Nanobody substitutions at the helical face of a GAF domain protein

A phenylalanine stands on one helix of the target, a GAF domain-containing protein, presenting its ring amid leucines, a tyrosine and scattered charges. The binder facing it is a 118-residue nanobody. All structures and binding outcomes here come from computation, not measurement.

Target sequence: MRQFSSTEEKMEYLSNALHDSLEHYYWVGFYFPHEKEMLIGPSAGPPACAAIGYEGVCGAAFKSGKSVIVANVDEFPGHIACDPNSKSEIVVPLKNSNGNVIALLDVDSDRLGAFSESDAVFLEKLVNEISV

Starting nanobody: QVQLQESGGGLVQAGGSLRLSCAASGYSVSDLVVGWYRQAPGKEREFVAAIFLKGVTLYADSVKGRFTISRDNAKNTVYLQMNSLKPEDTAVYYCAALSKDLELGEYWGQGTQVTVSS

Modelled complex:
């Protein structure tokens, strides 16, 4: 039986908790940055891309080091359409103690304009708990 | 729109206990994800505990085993029971919420001061 790391176990727990609690959190998961692409980690919801490039919403959050809220993914240049039901998105970077982005919490909704700064503030503090 | 009011803070000696309350109005607490956060002087606000729907909970490592988050639907309130308090727990404590529906707004309380003396 394969064991997950403590951090990945927390990521899986959080992804399921958010997805199961909030109806507009259609898909919740983590992406890990690698040199050429980001790879999917723990997640909850419909199937998603196993790998994504840096040109989309997750890439923007990685490059800026800040949360990104997209009210309509069809209007975001470079958006990566893994699921046609995804309409809006929030991406929250997970940083280590040095301030480097080591993962991204990615939340997709099947509703337009599903996320606001309230979601970002709430999630940013939760995500910091995982990175320790 | 959801409104949250924290209460129950105060001065307590190390090793003591306090129970914080996060009373919700304008929405049923049974349909909220509620988190407790705290901010010590000179530090950034940090996560303490959260309660999700269906009784799922998450705790910061620093409070695990000492703090318990719970929900009382009849009183429309979320509690944070804080046991074995340490001076390091001194902070302003805030509750915050996300609703399960798309009725969004900023759902943070005003905060309640907890001071733990050595």
């Amino acid at each position: 039986m394969r064991q997950f790391s403590s951090t990945e176990e927390k990521m899986e727990y959080l992804s399921n908790a958010l997805h199961d609690s909030l109806e507009h959190y259609y898909w919740v998961g983590f992406y890990f940055p690698h040199e050429k692409e980001m790879l999917i980690g723990p997640s909850a919801g419909p199937p998603a891309c196993a790998a994504i490039g840096y040109e989309g919403v997750c890439g923007a959050a990685f490059k800026s080091g800040k949360s990104v809220i997209v009210a309509n993914v069809d209007e975001f240049p470079g958006h990566i359409a893994c699921d046609p039901n995804s309409k809006s998105e929030i991406v929250v970077p997970l940083k280590n103690s040095n301030g480097n982005v080591i993962a991204l919490l990615d939340v997709d909704s099947d509703r337009l304009g599903a996320f606001s700064e309230s979601d970002a503030v709430f999630l940013e503090k939760l995500v910091n708990e995982i990175s320790v | 729109q959801v409104q949250l009011q924290e209460s129950g803070g105060g001065l307590v000696q190390a090793g003591g206990s306090l129970r914080l309350s996060c009373a919700a109005s304008g929405y049923s607490v049974s349909d909220l994800v509620v988190g407790w956060y705290r901010q010590a002087p000179g530090k950034e606000r940090e996560f303490v505990a959260a309660i999700f729907l269906k009784g799922v909970t998450l705790y910061a490592d620093s409070v695990k085993g000492r703090f318990t988050i719970s929900r009382d639907n009849a009183k429309n309130t979320v509690y944070l029971q804080m046991n074995s308090l340490k001076p390091e727990d001194t902070a302003v404590y805030y509750c915050a919420a996300l609703s399960k529906d798309l009725e969004l707004g900023e759902y943070w309380g005003q905060g309640t001061q907890v001071t733990v003396s050595s």

Numbering runs sequentially along each chain and follows no antibody scheme. Every substitution is in the nanobody, whose three variable loops are CDR1, CDR2 and CDR3. Each design is built on and compared with the current lead, initially the starting nanobody.

What do Phe52Trp and Leu58Tyr do together? In CDR2, Phe52 rests on target Leu14, Ala17, Leu18 and Ser21, and Leu58 on target Tyr13 and Leu126.

Prediction: The pair severely impairs binding, and no reliable complex emerges. Tryptophan may be too broad for the helical surface, or tyrosine's hydroxyl may lack a partner. Neither substitution is kept.

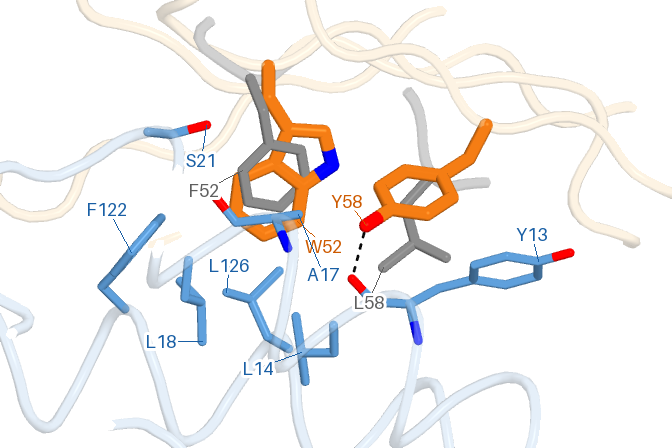
Phe52Trp and Leu58Tyr near target Tyr13, Leu14, Leu18 and Leu126, with old side chains gray, new ones orange and target residues blue. Each close-up shows one of several predicted models, with close polar atoms joined by dashes; the text counts only contacts that most of the models share.

How does Thr57Asn fare with Glu106Tyr? Thr57 in CDR2 makes a backbone hydrogen bond to target Tyr13, and Glu106 in CDR3 makes one to target Ser118.

Prediction: The effect is negative. Asn57 keeps its bond, but Tyr106 only grazes Ser118. Framework residues Tyr37 and Phe47 also lose their packing against target Phe122 and Lys125, respectively, suggesting that the disturbance spreads.

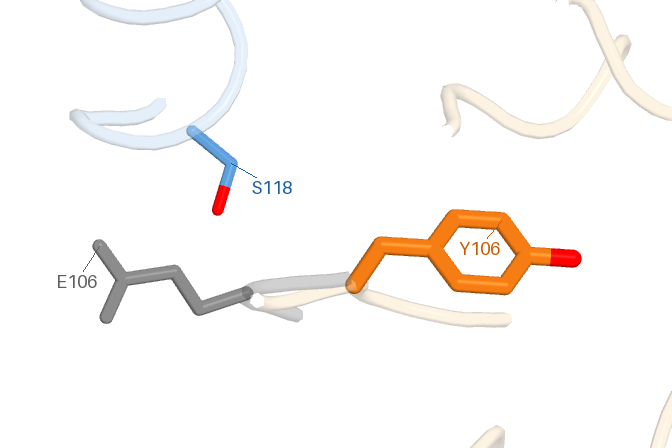
Glu106Tyr beside target Ser118.

What if CDR3 takes Leu98Phe and Glu106Phe? Leu98 nestles against target Leu22, Asp119 and Phe122, while Glu106 bonds to target Ser118.

Prediction: Binding is strongly impaired, and the nanobody shifts. Phe98 trades Leu22 for Ser118, and Phe106 meets target Val121 and Phe122. Despite new framework contacts, the binder's Val33 leaves Leu22, and its Tyr37 loses both packing and a hydrogen bond with Phe122. The added rings probably displace a closer fit.

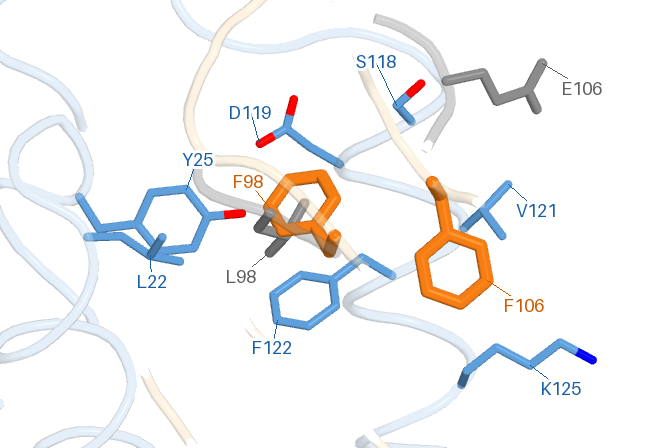
Leu98Phe and Glu106Phe among target Leu22, Ser118, Asp119, Val121 and Phe122.

What follows from Gly35Asn with Leu53Phe? Gly35 in CDR1 just brushes target Phe122. Leu53 in CDR2 leans on target Ser21 and makes a backbone hydrogen bond to it.

Prediction: The effect is strongly negative, with the binder's placement uncertain. Asparagine may crowd a space that glycine leaves open, though the ring at 53 could also be responsible.

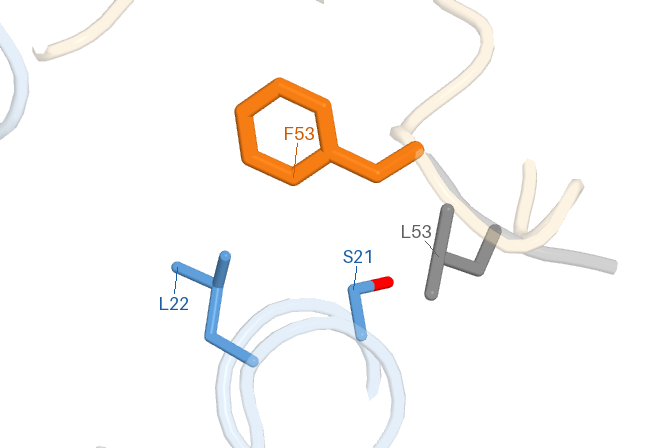
Leu53Phe next to target Ser21 and Leu22.

How do Asp101Lys and Tyr107Gln affect CDR3? Asp101 sits near the like charge of target Glu23, and Tyr107 lightly touches target Ser118.

Prediction: This design impairs binding. Lys101 lies against Glu23, while Gln107 has no lasting target contact. Removing a repulsion should help, so the contacts explain little; perhaps one of the original residues supports the loop's shape.

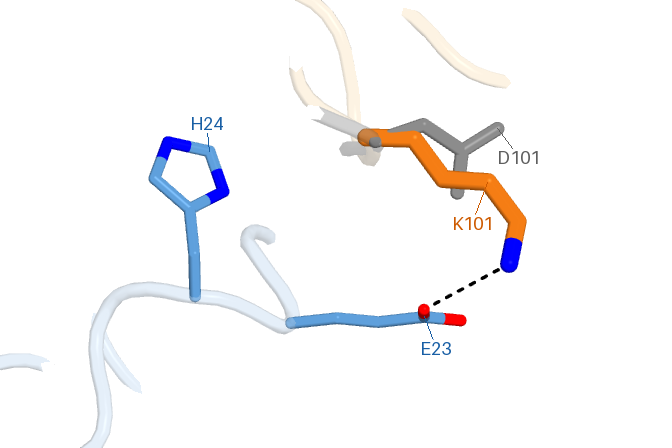
Asp101Lys near target Glu23 and His24.

What about Leu98Tyr with Tyr107Phe? In CDR3, Leu98 contacts target Leu22, Asp119 and Phe122, and Tyr107 skims target Ser118.

Prediction: A large negative effect, with no dependable binding arrangement. Position 107 loses only a hydroxyl, whereas 98 again gains a ring, making crowding beside Phe122 a plausible cause.

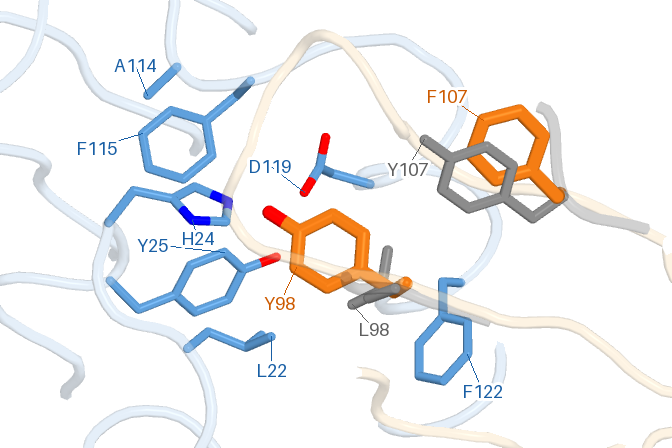
Leu98Tyr and Tyr107Phe overlaid on the current lead's pose, near target Leu22, Tyr25, Asp119 and Phe122.

How does CDR3 respond to Lys100Leu and Leu104Thr? The backbone of Lys100 hydrogen-bonds to that of target Glu23. Leu104 has no persistent target contact.

Prediction: Binding is greatly impaired, and the complex cannot be placed with confidence. Leucine could make the same backbone bond, so the cause may be altered loop shape or lost positive charge near Glu23.

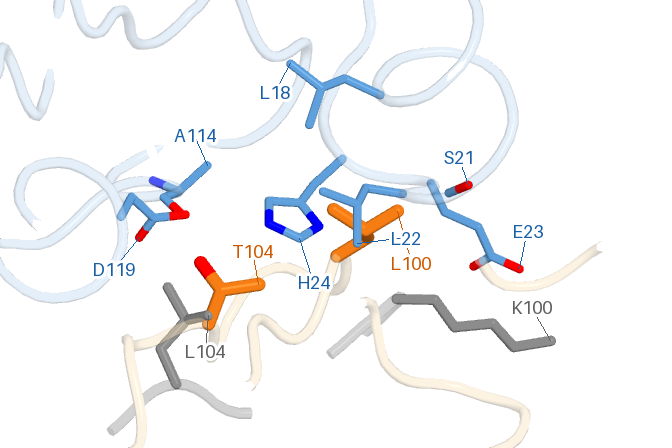
Lys100Leu and Leu104Thr superimposed on the current lead's pose, near target Leu22, Glu23, His24 and Ala114.

What happens with Gly35Val and Lys100Arg? Gly35 in CDR1 lies at the edge of target Phe122, and Lys100 in CDR3 bonds to target Glu23, backbone to backbone.

Prediction: The effect is heavily negative, leaving no trustworthy pose. Arginine preserves the charge, so charge loss cannot explain this result. Valine may not fit at 35, or arginine's wider tip may disturb the loop.

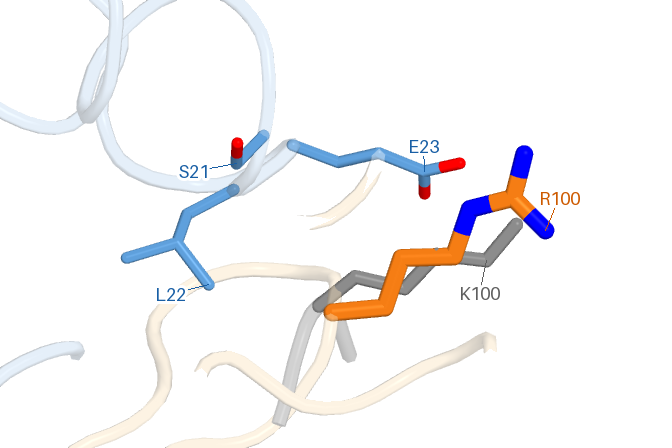
Lys100Arg laid onto the current lead's pose, beside target Ser21, Leu22 and Glu23.

What comes of Leu104Arg and Gly105Leu? Of these CDR3 neighbors, Leu104 makes no regular contact with the target, and Gly105 only grazes target Ser118.

Prediction: The pair improves binding. Arg104 hydrogen-bonds to the backbone of target Ala114, and Leu105 makes a backbone hydrogen bond to Ser118. Arginine's reach and the loss of a flexible glycine may both help secure the loop, though their contributions cannot be separated. This design becomes the current lead, and both substitutions carry forward.

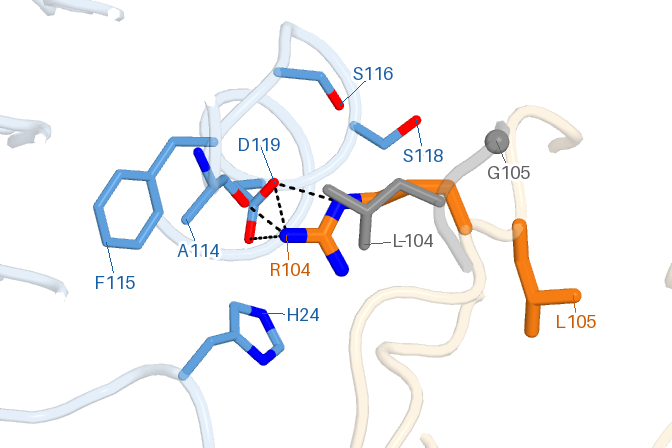
Leu104Arg and Gly105Leu near target His24, Ala114, Ser118 and Asp119.

How do Gly35Phe and Asp101Gly fare? In the current lead, Gly35 in CDR1 brushes target Phe122, and Asp101 in CDR3 has faint contact with target Glu23 and His24.

Prediction: They impair binding severely, and no convincing complex forms in the model. A ring at 35 probably needs more room than exists, while glycine at 101 may loosen CDR3.

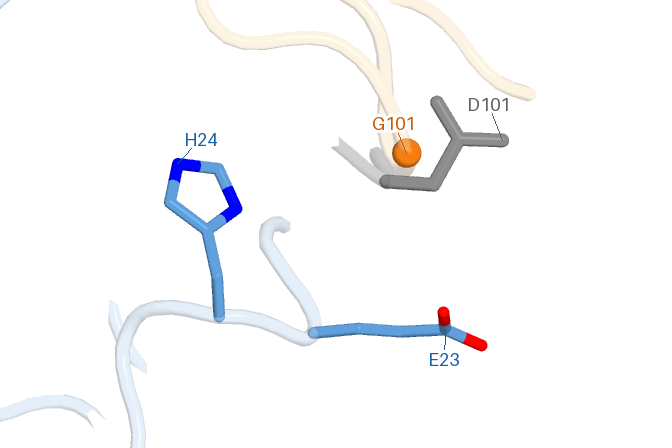
Asp101Gly beside target Glu23 and His24.

What is the effect of Phe52Val with Leu98Thr? Phe52 in CDR2 covers target Leu14, Ala17, Leu18 and Ser21. Leu98 in CDR3 meets target Leu22, Asp119 and Phe122.

Prediction: It is strongly negative, and the pose is unresolved. Both replacements are smaller and probably leave nonpolar surface uncovered. Since designs with larger residues here also fare poorly, both positions may need a close match in shape.

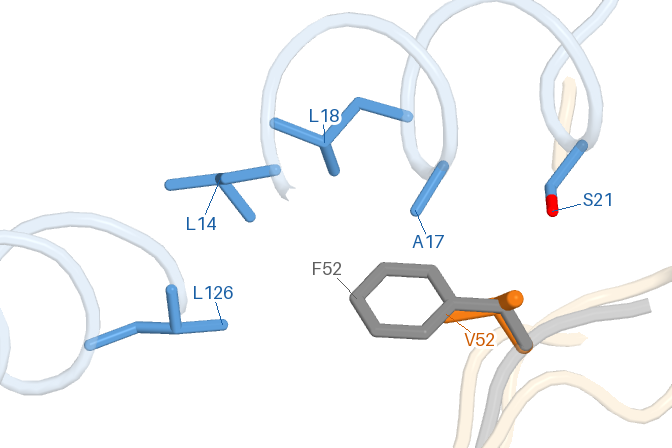
Phe52Val overlaid on the current lead's pose, facing target Leu14, Ala17, Leu18 and Ser21.

What do Gly35Ala and Leu102Val bring? Gly35 in CDR1 makes marginal contact with target Phe122, while Leu102 in CDR3 rests against target His24 and Ala114.

Prediction: Binding is greatly impaired. Ala35 presses on Phe122, and Val102 exchanges its predecessor's partners for target Arg111. In the framework, Arg45 gains a backbone hydrogen bond to target Lys125, but Glu44 loses its salt bridge to that lysine. Even a methyl group at 35 may unsettle the fit, although valine could share the blame.

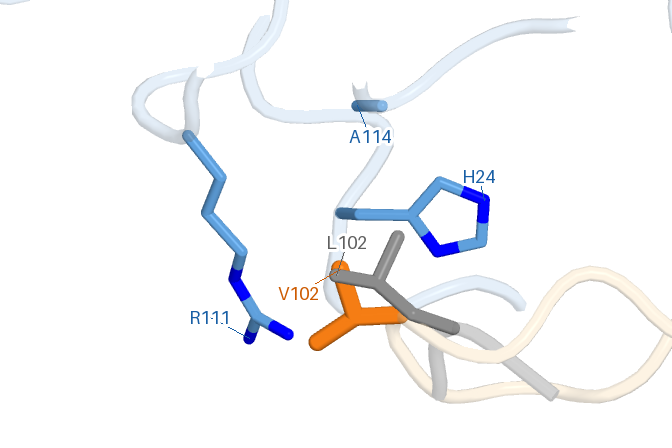
Leu102Val among target His24, Arg111 and Ala114.

What if Tyr59Asn accompanies Ala96Met? Tyr59 in CDR2 skims target Glu129, and Ala96 at the base of CDR3 sits against target Phe122.

Prediction: The negative effect is large, with no reliable placement. Methionine may be too long where alanine already reaches the ring, and losing Tyr59 could weaken the nanobody's own packing.

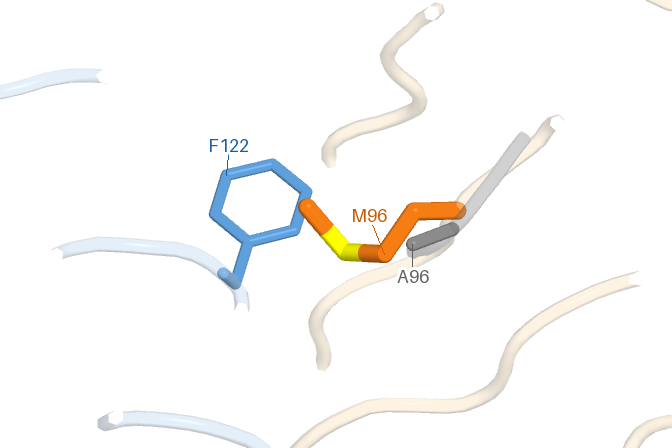
Ala96Met superimposed on the current lead's pose, beside target Phe122.

How does Val34Phe combine with Leu58Lys? Val34 in CDR1 scarcely reaches target Phe122. Leu58 in CDR2 lies on target Tyr13 and Leu126.

Prediction: The combination sharply impairs binding and leaves the pose in doubt. Lysine would bring charge to a largely nonpolar patch near target Lys10, while the ring at 34 may strain the nanobody's core.

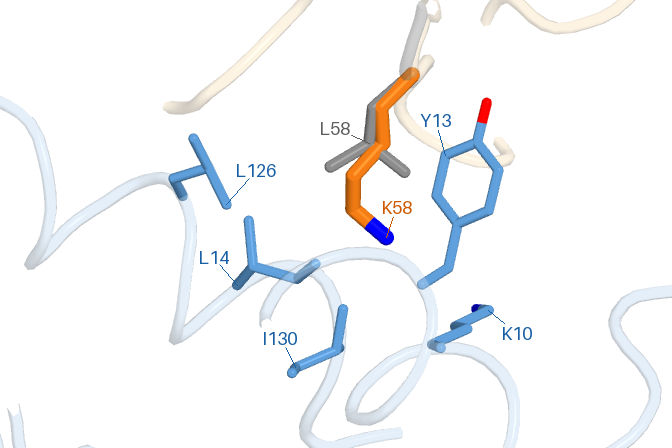
Leu58Lys laid onto the current lead's pose, near target Lys10, Tyr13, Leu14 and Leu126.

What happens when CDR2 takes Phe52Tyr and Leu53Arg? Phe52 spans target Leu14, Ala17, Leu18 and Ser21, and Leu53 both touches Ser21 and makes a backbone hydrogen bond to it.

Prediction: The effect is strongly negative, and no well-defined complex results. Tyrosine may bury a hydroxyl against nonpolar side chains, or arginine may fit poorly where leucine sat.

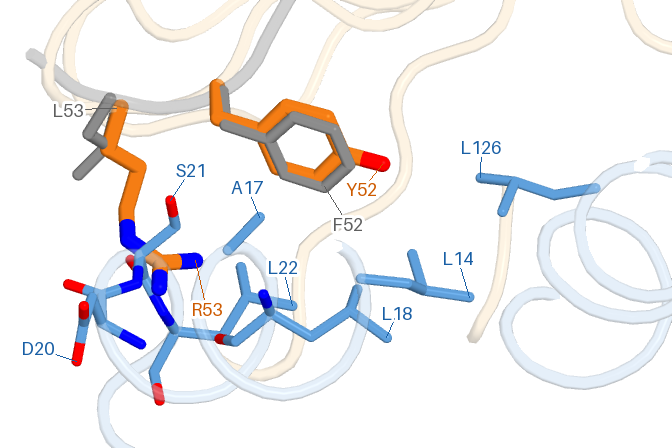
Phe52Tyr and Leu53Arg overlaid on the current lead's pose, near target Leu14, Leu18, Asp20 and Ser21.

What do Leu58Phe and Leu102Gln do? Leu58 in CDR2 contacts target Tyr13 and Leu126, and Leu102 in CDR3 contacts target His24 and Ala114.

Prediction: The effect is positive. Phe58 retains leucine's partners and also reaches target Lys10, Leu14 and Glu129, while Gln102 keeps His24 but leaves Ala114. The ring plausibly fills the space between helices without tyrosine's hydroxyl or lysine's charge, though no design tests it alone. Both substitutions carry forward into the new current lead.

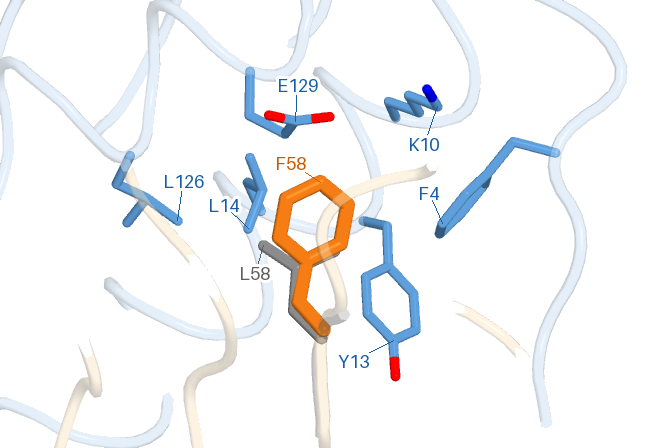
Leu58Phe among target Lys10, Tyr13, Leu14, Leu126 and Glu129.

How do Leu98Ile and Lys100Glu fare in CDR3? Leu98 fits against target Leu22, Asp119 and Phe122, and Lys100 pairs its backbone with that of target Glu23.

Prediction: They impair binding heavily, giving no credible pose. Isoleucine matches leucine in size but branches closer to the backbone, which may spoil the fit. Glutamate may also be repelled by Glu23.

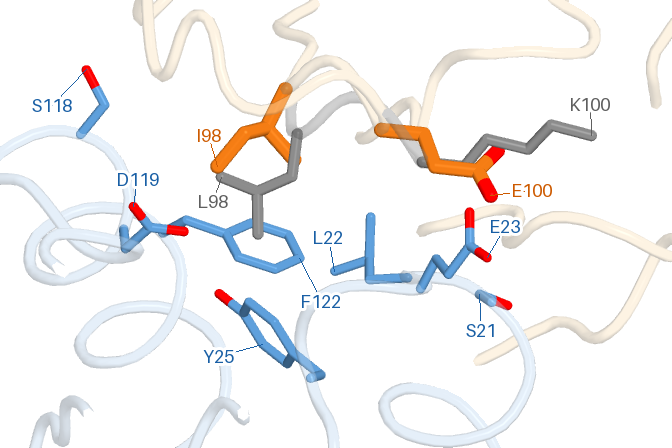
Lys100Glu and Leu98Ile near target Leu22, Glu23, Asp119 and Phe122.

What about Val33Ile with Lys100Tyr? Val33 in CDR1 touches target Leu22 and Phe122, while Lys100 in CDR3 holds the backbone bond to target Glu23.

Prediction: The effect is strongly negative, with the binder's position unsettled. Isoleucine's extra carbon may crowd Phe122, or the loop may need lysine's slender, flexible chain at 100.

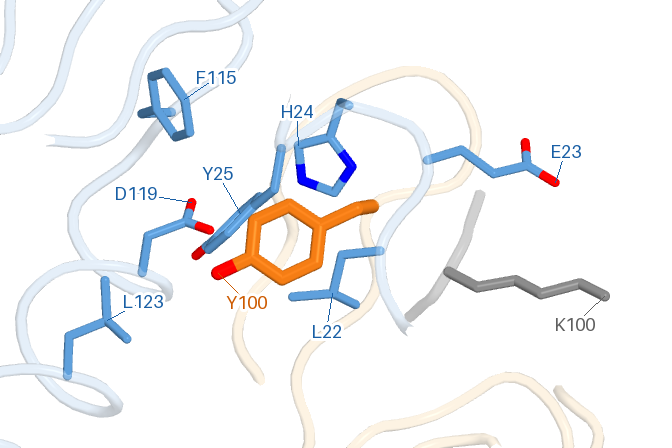
Lys100Tyr superimposed on the current lead's pose, near target Leu22, Glu23, His24 and Tyr25.

The best design overall carries Leu58Phe, Leu102Gln, Leu104Arg and Gly105Leu. It is predicted to improve binding over the starting nanobody, and its interface is modelled with confidence.

Final nanobody: QVQLQESGGGLVQAGGSLRLSCAASGYSVSDLVVGWYRQAPGKEREFVAAIFLKGVTFYADSVKGRFTISRDNAKNTVYLQMNSLKPEDTAVYYCAALSKDQERLEYWGQGTQVTVSS

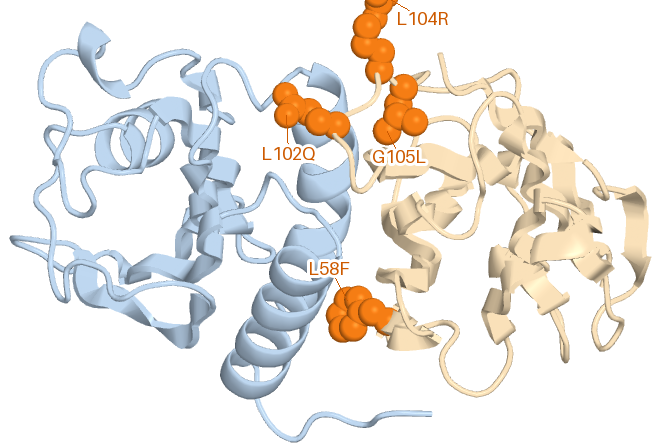
The whole final complex, with the target pale blue, the binder pale orange and side chains that differ from the start as orange spheres.

The predictions favor a snug, mostly nonpolar surround for target Phe122, supplied by the binder's Val33, Tyr37, Ala96 and Leu98, with glycine leaving room at 35. They favor phenylalanine at binder position 52, over target Leu14, Ala17 and Leu18, and at 58, against target Tyr13 and Leu126. In the framework, Phe47 covers target Lys125, Leu126 and Glu129, Trp108 meets target Val121, and the acidic Glu44 and Asp61 pair with target Lys125 and Lys10, respectively.

Around this center, the favored design makes backbone hydrogen bonds from Leu53, Thr57, Lys100 and Leu105 to target Ser21, Tyr13, Glu23 and Ser118, respectively. It accommodates polar side chains at 102 and 104, although the bond from Arg104 to target Ala114 is not an established contact in the final model.

Because substitutions always come in pairs, the cautions are inferences. The predictions argue against any side chain at binder position 35, extra bulk around target Phe122, hydroxyls or charge in place of the nonpolar groups at binder positions 52 and 58, and replacing the binder's Leu53, Leu98 or Lys100, even with a similar residue.